A binder at this site has to cover a helix whose small, nonpolar alanines lie among leucines and charged lysines, while also accommodating acidic side chains nearby. The chemical problem is to bury the greasy surface without leaving those charges stranded away from water or a partner. The target is a GNAT family protein, and the binder is a helical minibinder of 70 residues.

Target sequence: MALTSSEINDYAQTPTMEYAGVRLEQLSPEHADDLAQVVTTGGLDEIWYTSVPSAQDMLGDIKKRLALQAAGEMAPFAIIDMSTGKAVGATTYLNIDESNHRAEIGSTYLSPEVQGTGINPAAKFMLLQRAFEELDCFSVAFCTHWHNEVSRAAIARLGAKQDGVLRNHKYDPITGTLRDTVIFSILPHEWPAVRTNLQARLARHGRI

Starting binder: SREERRRRLRRLARELIRILDDDDVEDEIFELLMMLLNGDFESADAYDAYLDRFERELNEQERRNRRRRR

Predicted structure:
């Protein structure tokens, strides 16, 4: 007799993880109200090069992420600030290629109200730790729009190295523009230094 | 087998993705999906019963969507 809780690949699973006052947990429709507030507060959905859902579209976006998870294509997490118990953002593993031990971390948004408090480094720490120490990833990718200069700087500061730029990677019919996508990665042998740097950042925020 | 259940869930999930491109779905479909993603099951047969129900509800959703368009 076999007891089965899920039949999706391990990379698409979303175990609850807690570290440094932050919890990552399975994204669900129950997070929709908190996350709608998050995107409204900062105008996050108005930035032309992002795909952050609007407050109106938030439940629909959560439903699409759950369907992608069931297809084994995404691990969608809610980011919970444990001091308030509220969902303050979302993040994922995506572009999962389990046979080649590859995943991307992305589709991330975070409330402007908690930026600079160490929540993002804590979320990255948990996802990278799981990717390298539990999922045996050979590469963890980070991708962003060429014109998203904030994201490019944040990924580089994490310690990821640029693999390249996919020229004319995607067409955006809303703006009529072609997107170049910058691809960065972290490799398993680099994880100890990235881990140490993340922990130093968290200590400076008073979180560990 | 476990691999066959994975392939079936993937197929049904991609069908759900196609539906969601154009329409919403009834809440029960996402309740079933949340059980398949994170629930505890007594046996593989119990899991398969949920897959059967999920497939049936998806088929009924598509039928409802076609009626609305006609």
């Amino acid at each position: 007799m076999a007891l089965t809780s899920s039949e999706i690949n391990d990379y698409a699973q979303t175990p609850t993880m807690e570290y440094a006052g932050v919890r990552l947990e399975q994204l669900s429709p129950e997070h929709a109200d908190d996350l709608a507030q998050v995107v409204t507060t900062g105008g996050l959905d108005e930035i032309w090069y992002t795909s952050v859902p609007s407050a109106q579209d938030m439940l629909g976006d959560i439903k699409k992420r759950l369907a992608l998870q069931a297809a084994g294509e995404m691990a969608p997490f809610a980011i919970i600030d444990m001091s308030t118990g509220k969902a303050v953002g979302a993040t994922t593993y995506l572009n999962i290629d389990e046979s080649n031990h590859r995943a991307e971390i992305g589709s991330t948004y975070l409330s402007p109200e908690v930026q600079g408090t160490g929540i993002n480094p804590a979320a990255k720490f948990m996802l990278l730790q799981r990717a390298f120490e539990e999922l045996d990833c050979f590469s963890v990718a980070f991708c962003t729009h060429w014109h998203n200069e904030v994201s490019r700087a944040a990924i580089a500061r994490l310690g990821a190295k640029q693999d390249g730029v996919l020229r004319n990677h995607k067409y955006d019919p809303i703006t009529g523009t072609l997107r170049d996508t910058v691809i960065f990665s972290i490799l398993p042998h680099e994880w100890p230094a990235v881990r140490t740097n993340l922990q130093a950042r968290l200590a400076r925020h008073g979180r560990i | 087998s476990r691999e066959e259940r994975r392939r079936r869930l993937r197929r049904l999930a991609r069908e759900l993705i196609r539906i969601l491109d154009d329409d919403d779905v009834e809440d029960e479909i996402f309740e079933l999906l949340m059980m398949l993603l994170n629930g505890d099951f007594e046996s593989a047969d119990a899991y398969d019963a949920y897959l059967d129900r999920f497939e049936r509800e998806l088929n009924e959703q598509e039928r409802r969507n076609r009626r609305r368009r006609r």

All structures and changes in binding described here are computed, not measured. Each round makes one or more replacements in the working design, the best binder so far, and is compared with it.

## Round 1: F41Y

Q: Is predicted binding stronger or weaker for the F41Y variant?

A: Much weaker, so Phe41 stays. This binder loop residue only brushes target Leu3. Tyrosine adds a hydroxyl and hydrogen-bonds to the backbone of target Ser5, but binder Asn38 loses its packing against target Gln26. The new bond may not repay the cost of taking a polar group out of water.

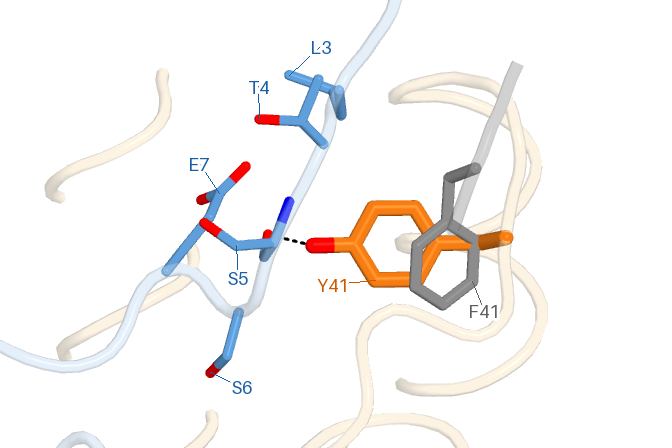
F41Y beside target Leu3 through Glu7, with the old side chain gray, the new one orange and target residues blue. Here and below, any dashes link polar atoms that lie close in one sampled model; only those that persist from model to model count as bonds in the text.

## Round 2: V25Y

Q: Does V25Y make this a better binder?

A: No, it is predicted to make a far worse one, and Val25 remains. In a binder loop, valine grazes target Lys63, whereas tyrosine lies against that lysine and hydrogen-bonds to it. These added contacts do not explain the loss.

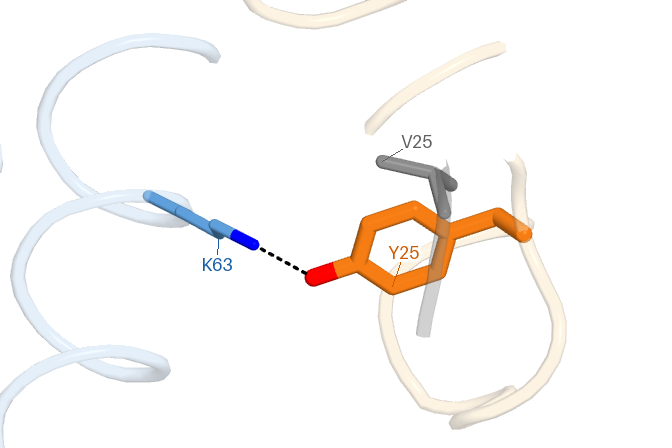
V25Y with target Lys63.

## Round 3: L33A

Q: Which label fits L33A: beneficial, detrimental or neutral?

A: Strongly detrimental to modelled binding, so Leu33 is kept. From the binder's second helix, leucine reaches target Leu66 and Ala70, while alanine makes no lasting contact. Binder Arg5 and Arg6 also lose interactions with target Glu7. Shortening the side chain probably leaves a gap over a nonpolar patch.

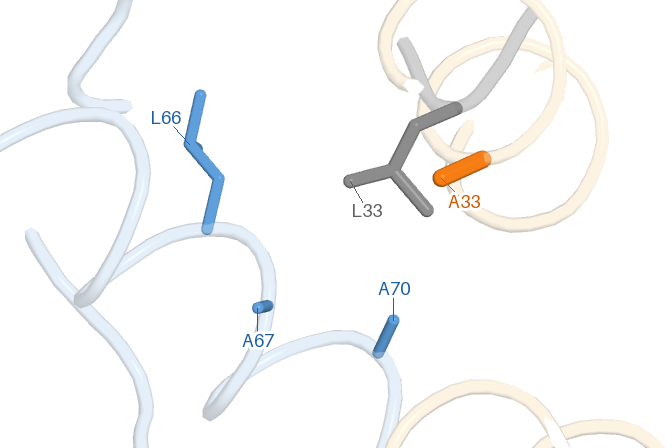
L33A with target Leu66, Ala67 and Ala70.

## Round 4: A13G

Q: Does A13G raise binding?

A: It does in the prediction, and Gly13 joins the working design. Ala13, in the binder's first helix, rests against target Ala70 and Ala71; glycine only skims these and Ala67. Binder Leu9 gains contact with target Ile8, and binder Met34 with target Pro29, though binder Arg5 loses its salt bridge to target Glu7. Glycine usually costs helix stability, but removing a methyl may let the two surfaces settle closer.

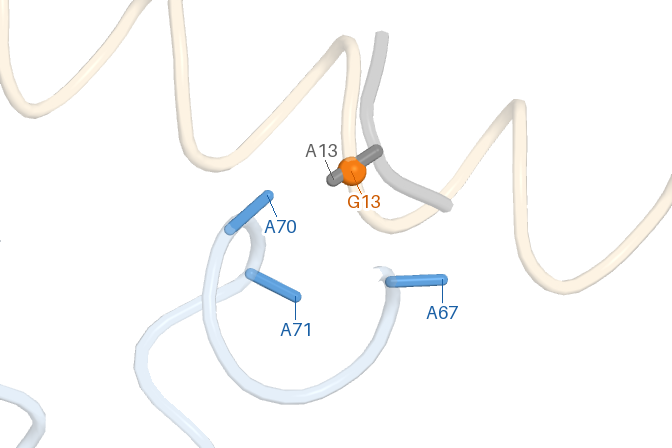
A13G with target Ala67, Ala70 and Ala71.

## Round 5: R10M + L36Y + D40E

Q: Can I order R10M + L36Y + D40E without worrying about losing binding?

A: No, binding is expected to drop sharply, and none is adopted. Binder Met10 keeps arginine's contact with target Ala71 but, being uncharged, loses the salt bridge to target Glu98. Binder positions 36 and 40 touch the target's N-terminal stretch only lightly, before and after. The lost charge pair may matter, but the three replacements cannot be judged separately.

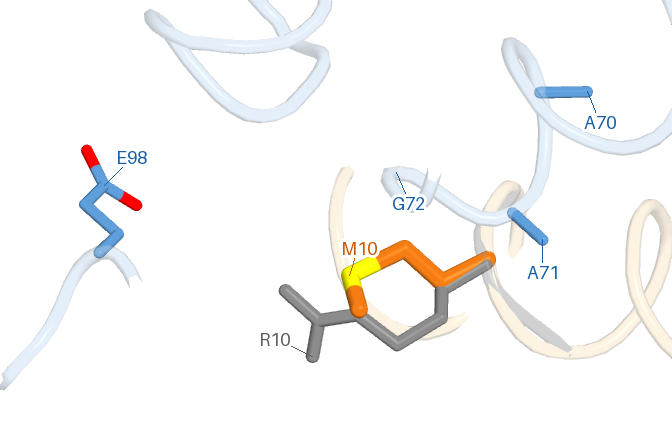
R10M with target Ala70, Ala71, Gly72 and Glu98.

## Round 6: E42A

Q: Will the target be bound less tightly after E42A?

A: No, about equally tightly by prediction, and the working design keeps Glu42. This binder loop residue grazes target Met1 and Ala2, and alanine still grazes Met1. Binder Arg5 regains its salt bridge to target Glu7 without evident benefit. The side chain at 42 seems to contribute little.

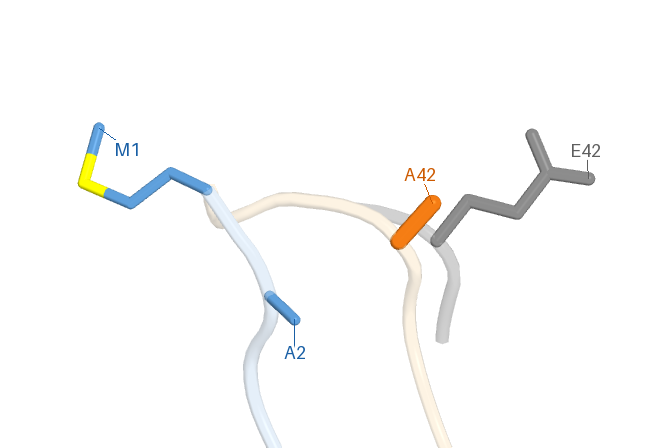
E42A with target Met1 and Ala2.

## Round 7: L36H

Q: Which word describes the L36H variant's predicted binding: stronger or weaker?

A: Far weaker, so Leu36 stays. This leucine in the binder's second helix has only a glancing contact with target Ser5. The histidine variant cannot be placed reliably on the target, so its contacts offer no explanation. Possibly leucine supports the binder's own fold in a way that a polar ring cannot.

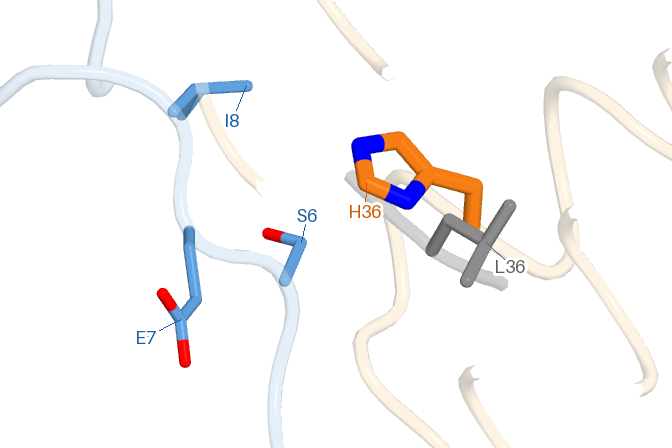
L36H with target Ser6, Glu7 and Ile8.

## Round 8: R7E

Q: Is the design a better binder with R7E?

A: No, its computed binding is about the same, and Arg7 is retained. Neither arginine nor glutamate at this position in the binder's first helix holds a contact with the target, which probably explains why reversing the charge matters so little.

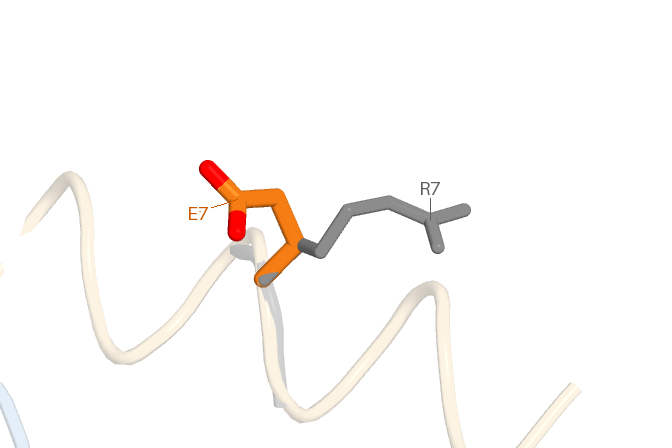
R7E, with no target residue near enough to be drawn.

## Round 9: R53E

Q: Is R53E beneficial, detrimental or neutral?

A: Neutral in the prediction, leaving the working design unchanged. Position 53, in the binder's third helix, has no persistent target contact with either side chain. Binder Ile17 picks up contact with target Lys64, to no apparent advantage.

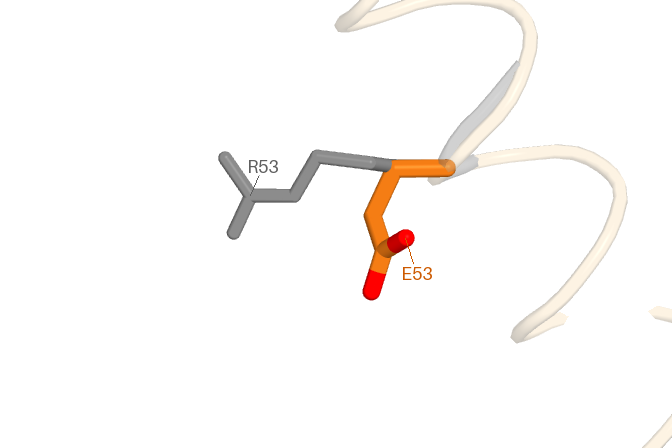
R53E, with no target residue within drawing range.

## Round 10: G13A + L37Q + D40E

Q: Would you say G13A + L37Q + D40E raises binding?

A: It doesn't; predicted binding falls steeply, and the set is discarded. Beforehand, binder Leu37 nestles among target Ile8, Leu66, Gln69 and Ala70, while binder Gly13 and Asp40 make only faint contacts. The variant has no dependable bound arrangement. A polar amide may suit leucine's largely nonpolar surroundings poorly, but the set also undoes A13G and lengthens residue 40, so no single replacement takes the blame.

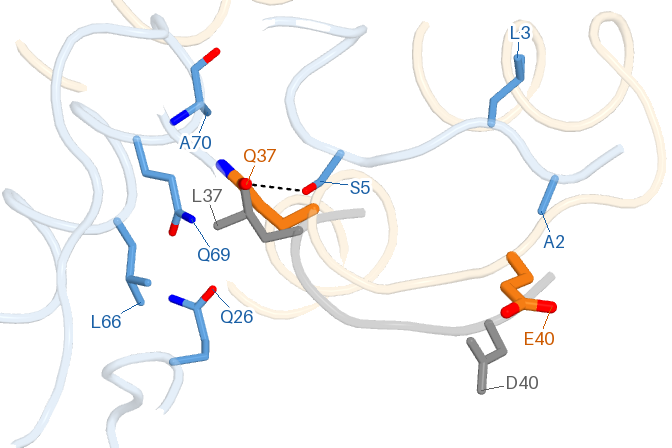
L37Q + D40E with target residues including Leu3, Leu66, Gln69 and Ala70.

## Round 11: F30I

Q: Can I order F30I without fear of losing binding?

A: Yes, binding is predicted to improve, and Ile30 enters the working design. In the binder's second helix, Phe30 leans on target Lys63; isoleucine keeps that contact and adds target Pro29. Binder Leu20 now also meets Lys63, whose salt bridge passes from binder Asp27 to Asp24. The compact, branched side chain may fit between proline and lysine better than a flat ring does.

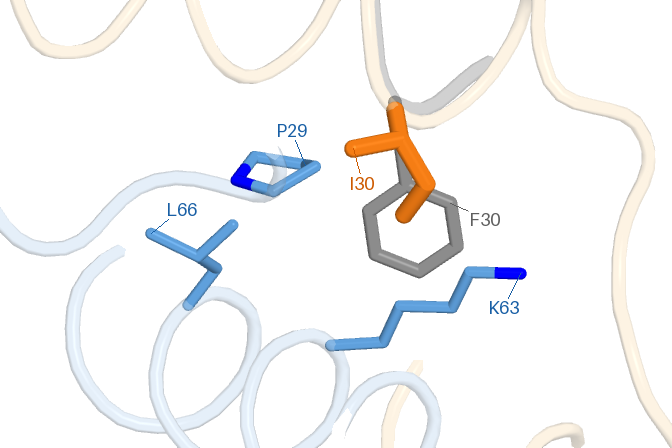
F30I with target Pro29, Lys63 and Leu66.

## Round 12: L37Y

Q: Will the target be held less tightly after L37Y?

A: Yes, far less tightly in the model, so Leu37 remains. Binder Tyr37 keeps contact with target Gln69 and Ala70 and forms hydrogen bonds involving target Ser5, Asn9 and Gln69. However, it gives up leucine's contacts with target Ile8 and Leu66. The polar gains apparently fail to make up for a close hydrophobic fit.

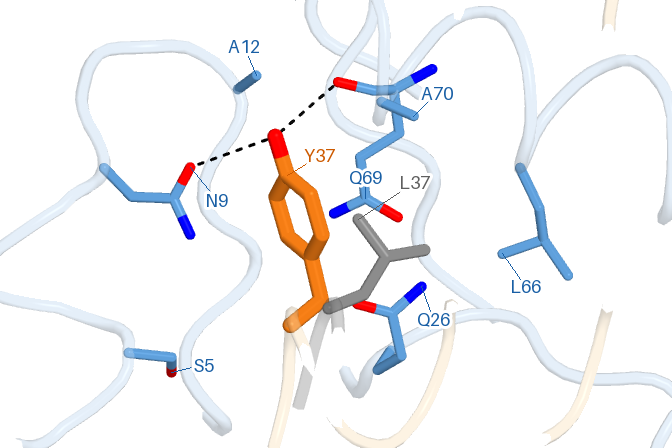
L37Y with target residues including Ser5, Asn9, Leu66, Gln69 and Ala70.

## Round 13: N38T

Q: Stronger or weaker: which describes the N38T variant's binding?

A: Neither; it is predicted to be about equal, and the replacement is not adopted in this round. Asparagine and threonine, both small and polar, each rest against target Gln26 from the binder's second helix and seem to serve equally well.

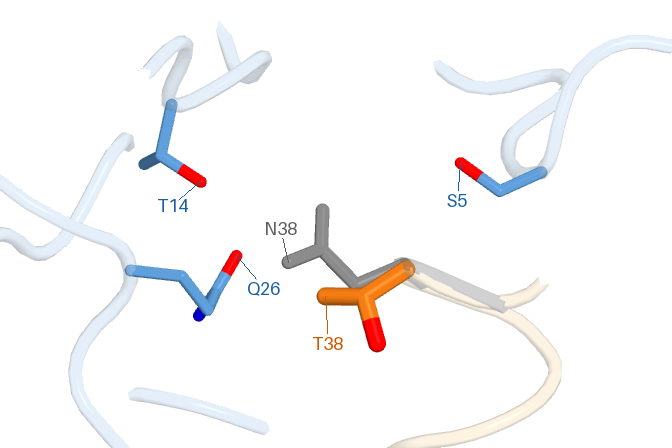
N38T with target Ser5, Thr14 and Gln26.

## Round 14: M34Y

Q: Does M34Y give a better binder?

A: No, a worse one by prediction, and Met34 is kept. This methionine in the binder's second helix spans target Gln26, Ser28, Pro29 and Leu66. Tyrosine retains only the polar Gln26 and Ser28, and binder Ile30 also loses target Pro29. A flexible chain probably follows this surface better than a rigid ring.

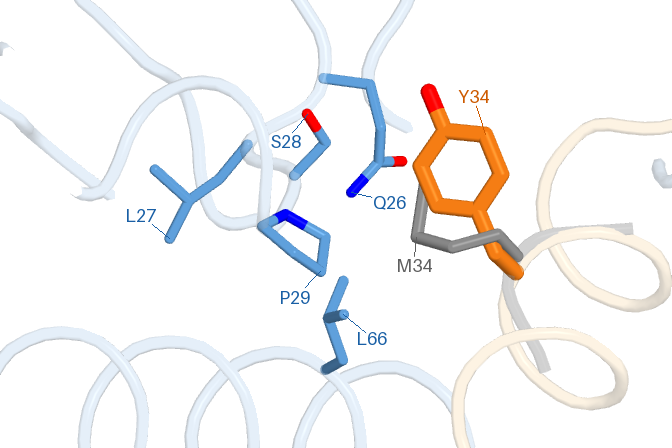
M34Y with target Gln26 through Pro29 and Leu66.

## Round 15: I17L

Q: Should I17L be labelled beneficial, detrimental or neutral?

A: Neutral for computed binding, so the working design stands. Ile17, in the binder's first helix, contacts target Ala67 and Leu68. Leucine preserves both and reaches target Lys64 as well. These equally sized, nonpolar isomers appear to cover the patch comparably.

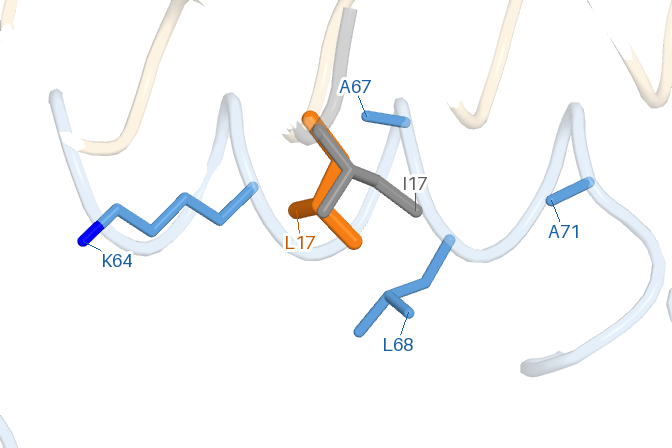
I17L with target Lys64, Ala67, Leu68 and Ala71.

## Round 16: L37K

Q: Does binding rise with L37K?

A: It doesn't; modelled binding is much lower, and Leu37 stays. Like tyrosine, binder Lys37 makes hydrogen bonds involving target Ser5, Asn9 and Gln69 while losing target Ile8 and Leu66. Binder Arg2 also loses its salt bridge to target Glu7. Every replacement tried at 37 carries a polar or charged end, suggesting that this spot prefers plain hydrocarbon.

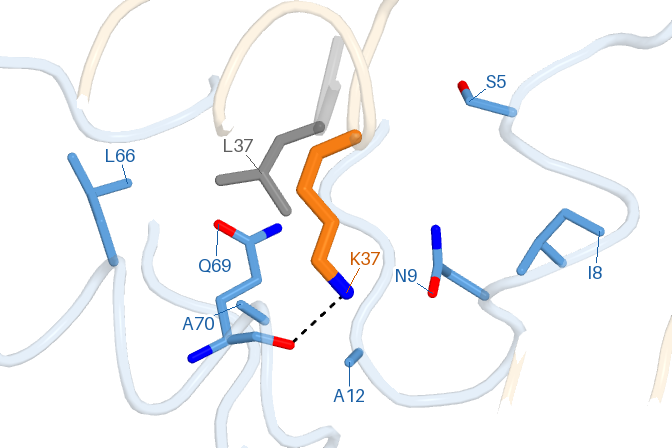
L37K with target residues including Ser5, Ile8, Asn9, Leu66 and Gln69.

## Round 17: R2D + I17L + N38T

Q: Can I order R2D + I17L + N38T and expect to keep binding?

A: Yes, binding is predicted to improve, and all three enter the working design. Binder Asp2 touches target Ile8, but trades arginine's salt bridge with target Glu7 for a normally unfavorable pairing of like charges. Binder Leu17 adds target Lys64, binder Thr38 stays against target Gln26, and binder Arg6 leaves Glu7 and forms a salt bridge with target Glu98. That rearrangement may help. I17L and N38T are each neutral alone, but R2D is untested alone, so the gain belongs to the combination.

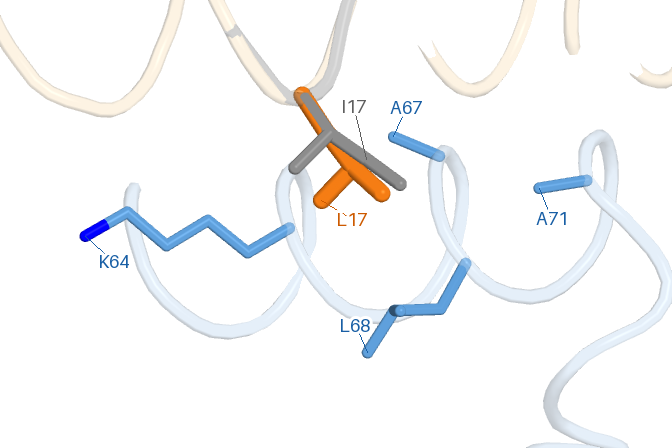
I17L beside target Lys64, Ala67, Leu68 and Ala71.

## The resulting design

The best design overall carries R2D + A13G + I17L + F30I + N38T. It is predicted to bind far better than the starting binder, and its interface is modelled with confidence.

Final sequence: SDEERRRRLRRLGRELLRILDDDDVEDEIIELLMMLLTGDFESADAYDAYLDRFERELNEQERRNRRRRR

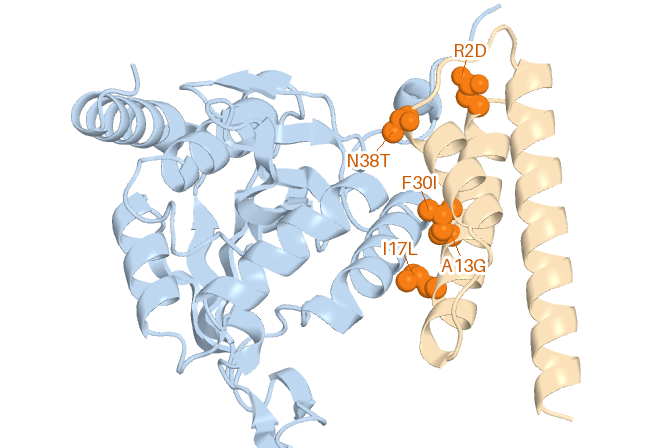
The whole final complex, with the target pale blue, the binder pale orange and side chains that differ from the start as orange spheres.

## What this target wants

The predictions favor aliphatic side chains over the target helix from Lys63 to Ala71. Binder Leu33 and Leu37 cover target Leu66, flexible Met34 stretches from there to target Gln26 and Ser28, and branched Ile30 meets target Pro29 and Lys63. The binder's first helix adds Leu9, Leu16, Leu20 and either leucine or isoleucine at 17, with glycine preferred to alanine at 13, opposite the target's alanines.

Around this core, the favored model pairs binder Arg6 and Arg10 with target Glu98 and binder Asp24 with target Lys63, and places a small polar residue at binder position 38 beside target Gln26. Binder Asp2 is supported only together with Leu17 and Thr38. Binder positions 7, 42 and 53 tolerate the charge changes tried.

The predictions argue against shrinking binder Leu33, putting polar or charged groups at 37, histidine at 36, or tyrosine at 25, 34 or 41. Extra hydrogen bonds repeatedly accompany weaker predicted binding here, so preserve the nonpolar fit before adding them.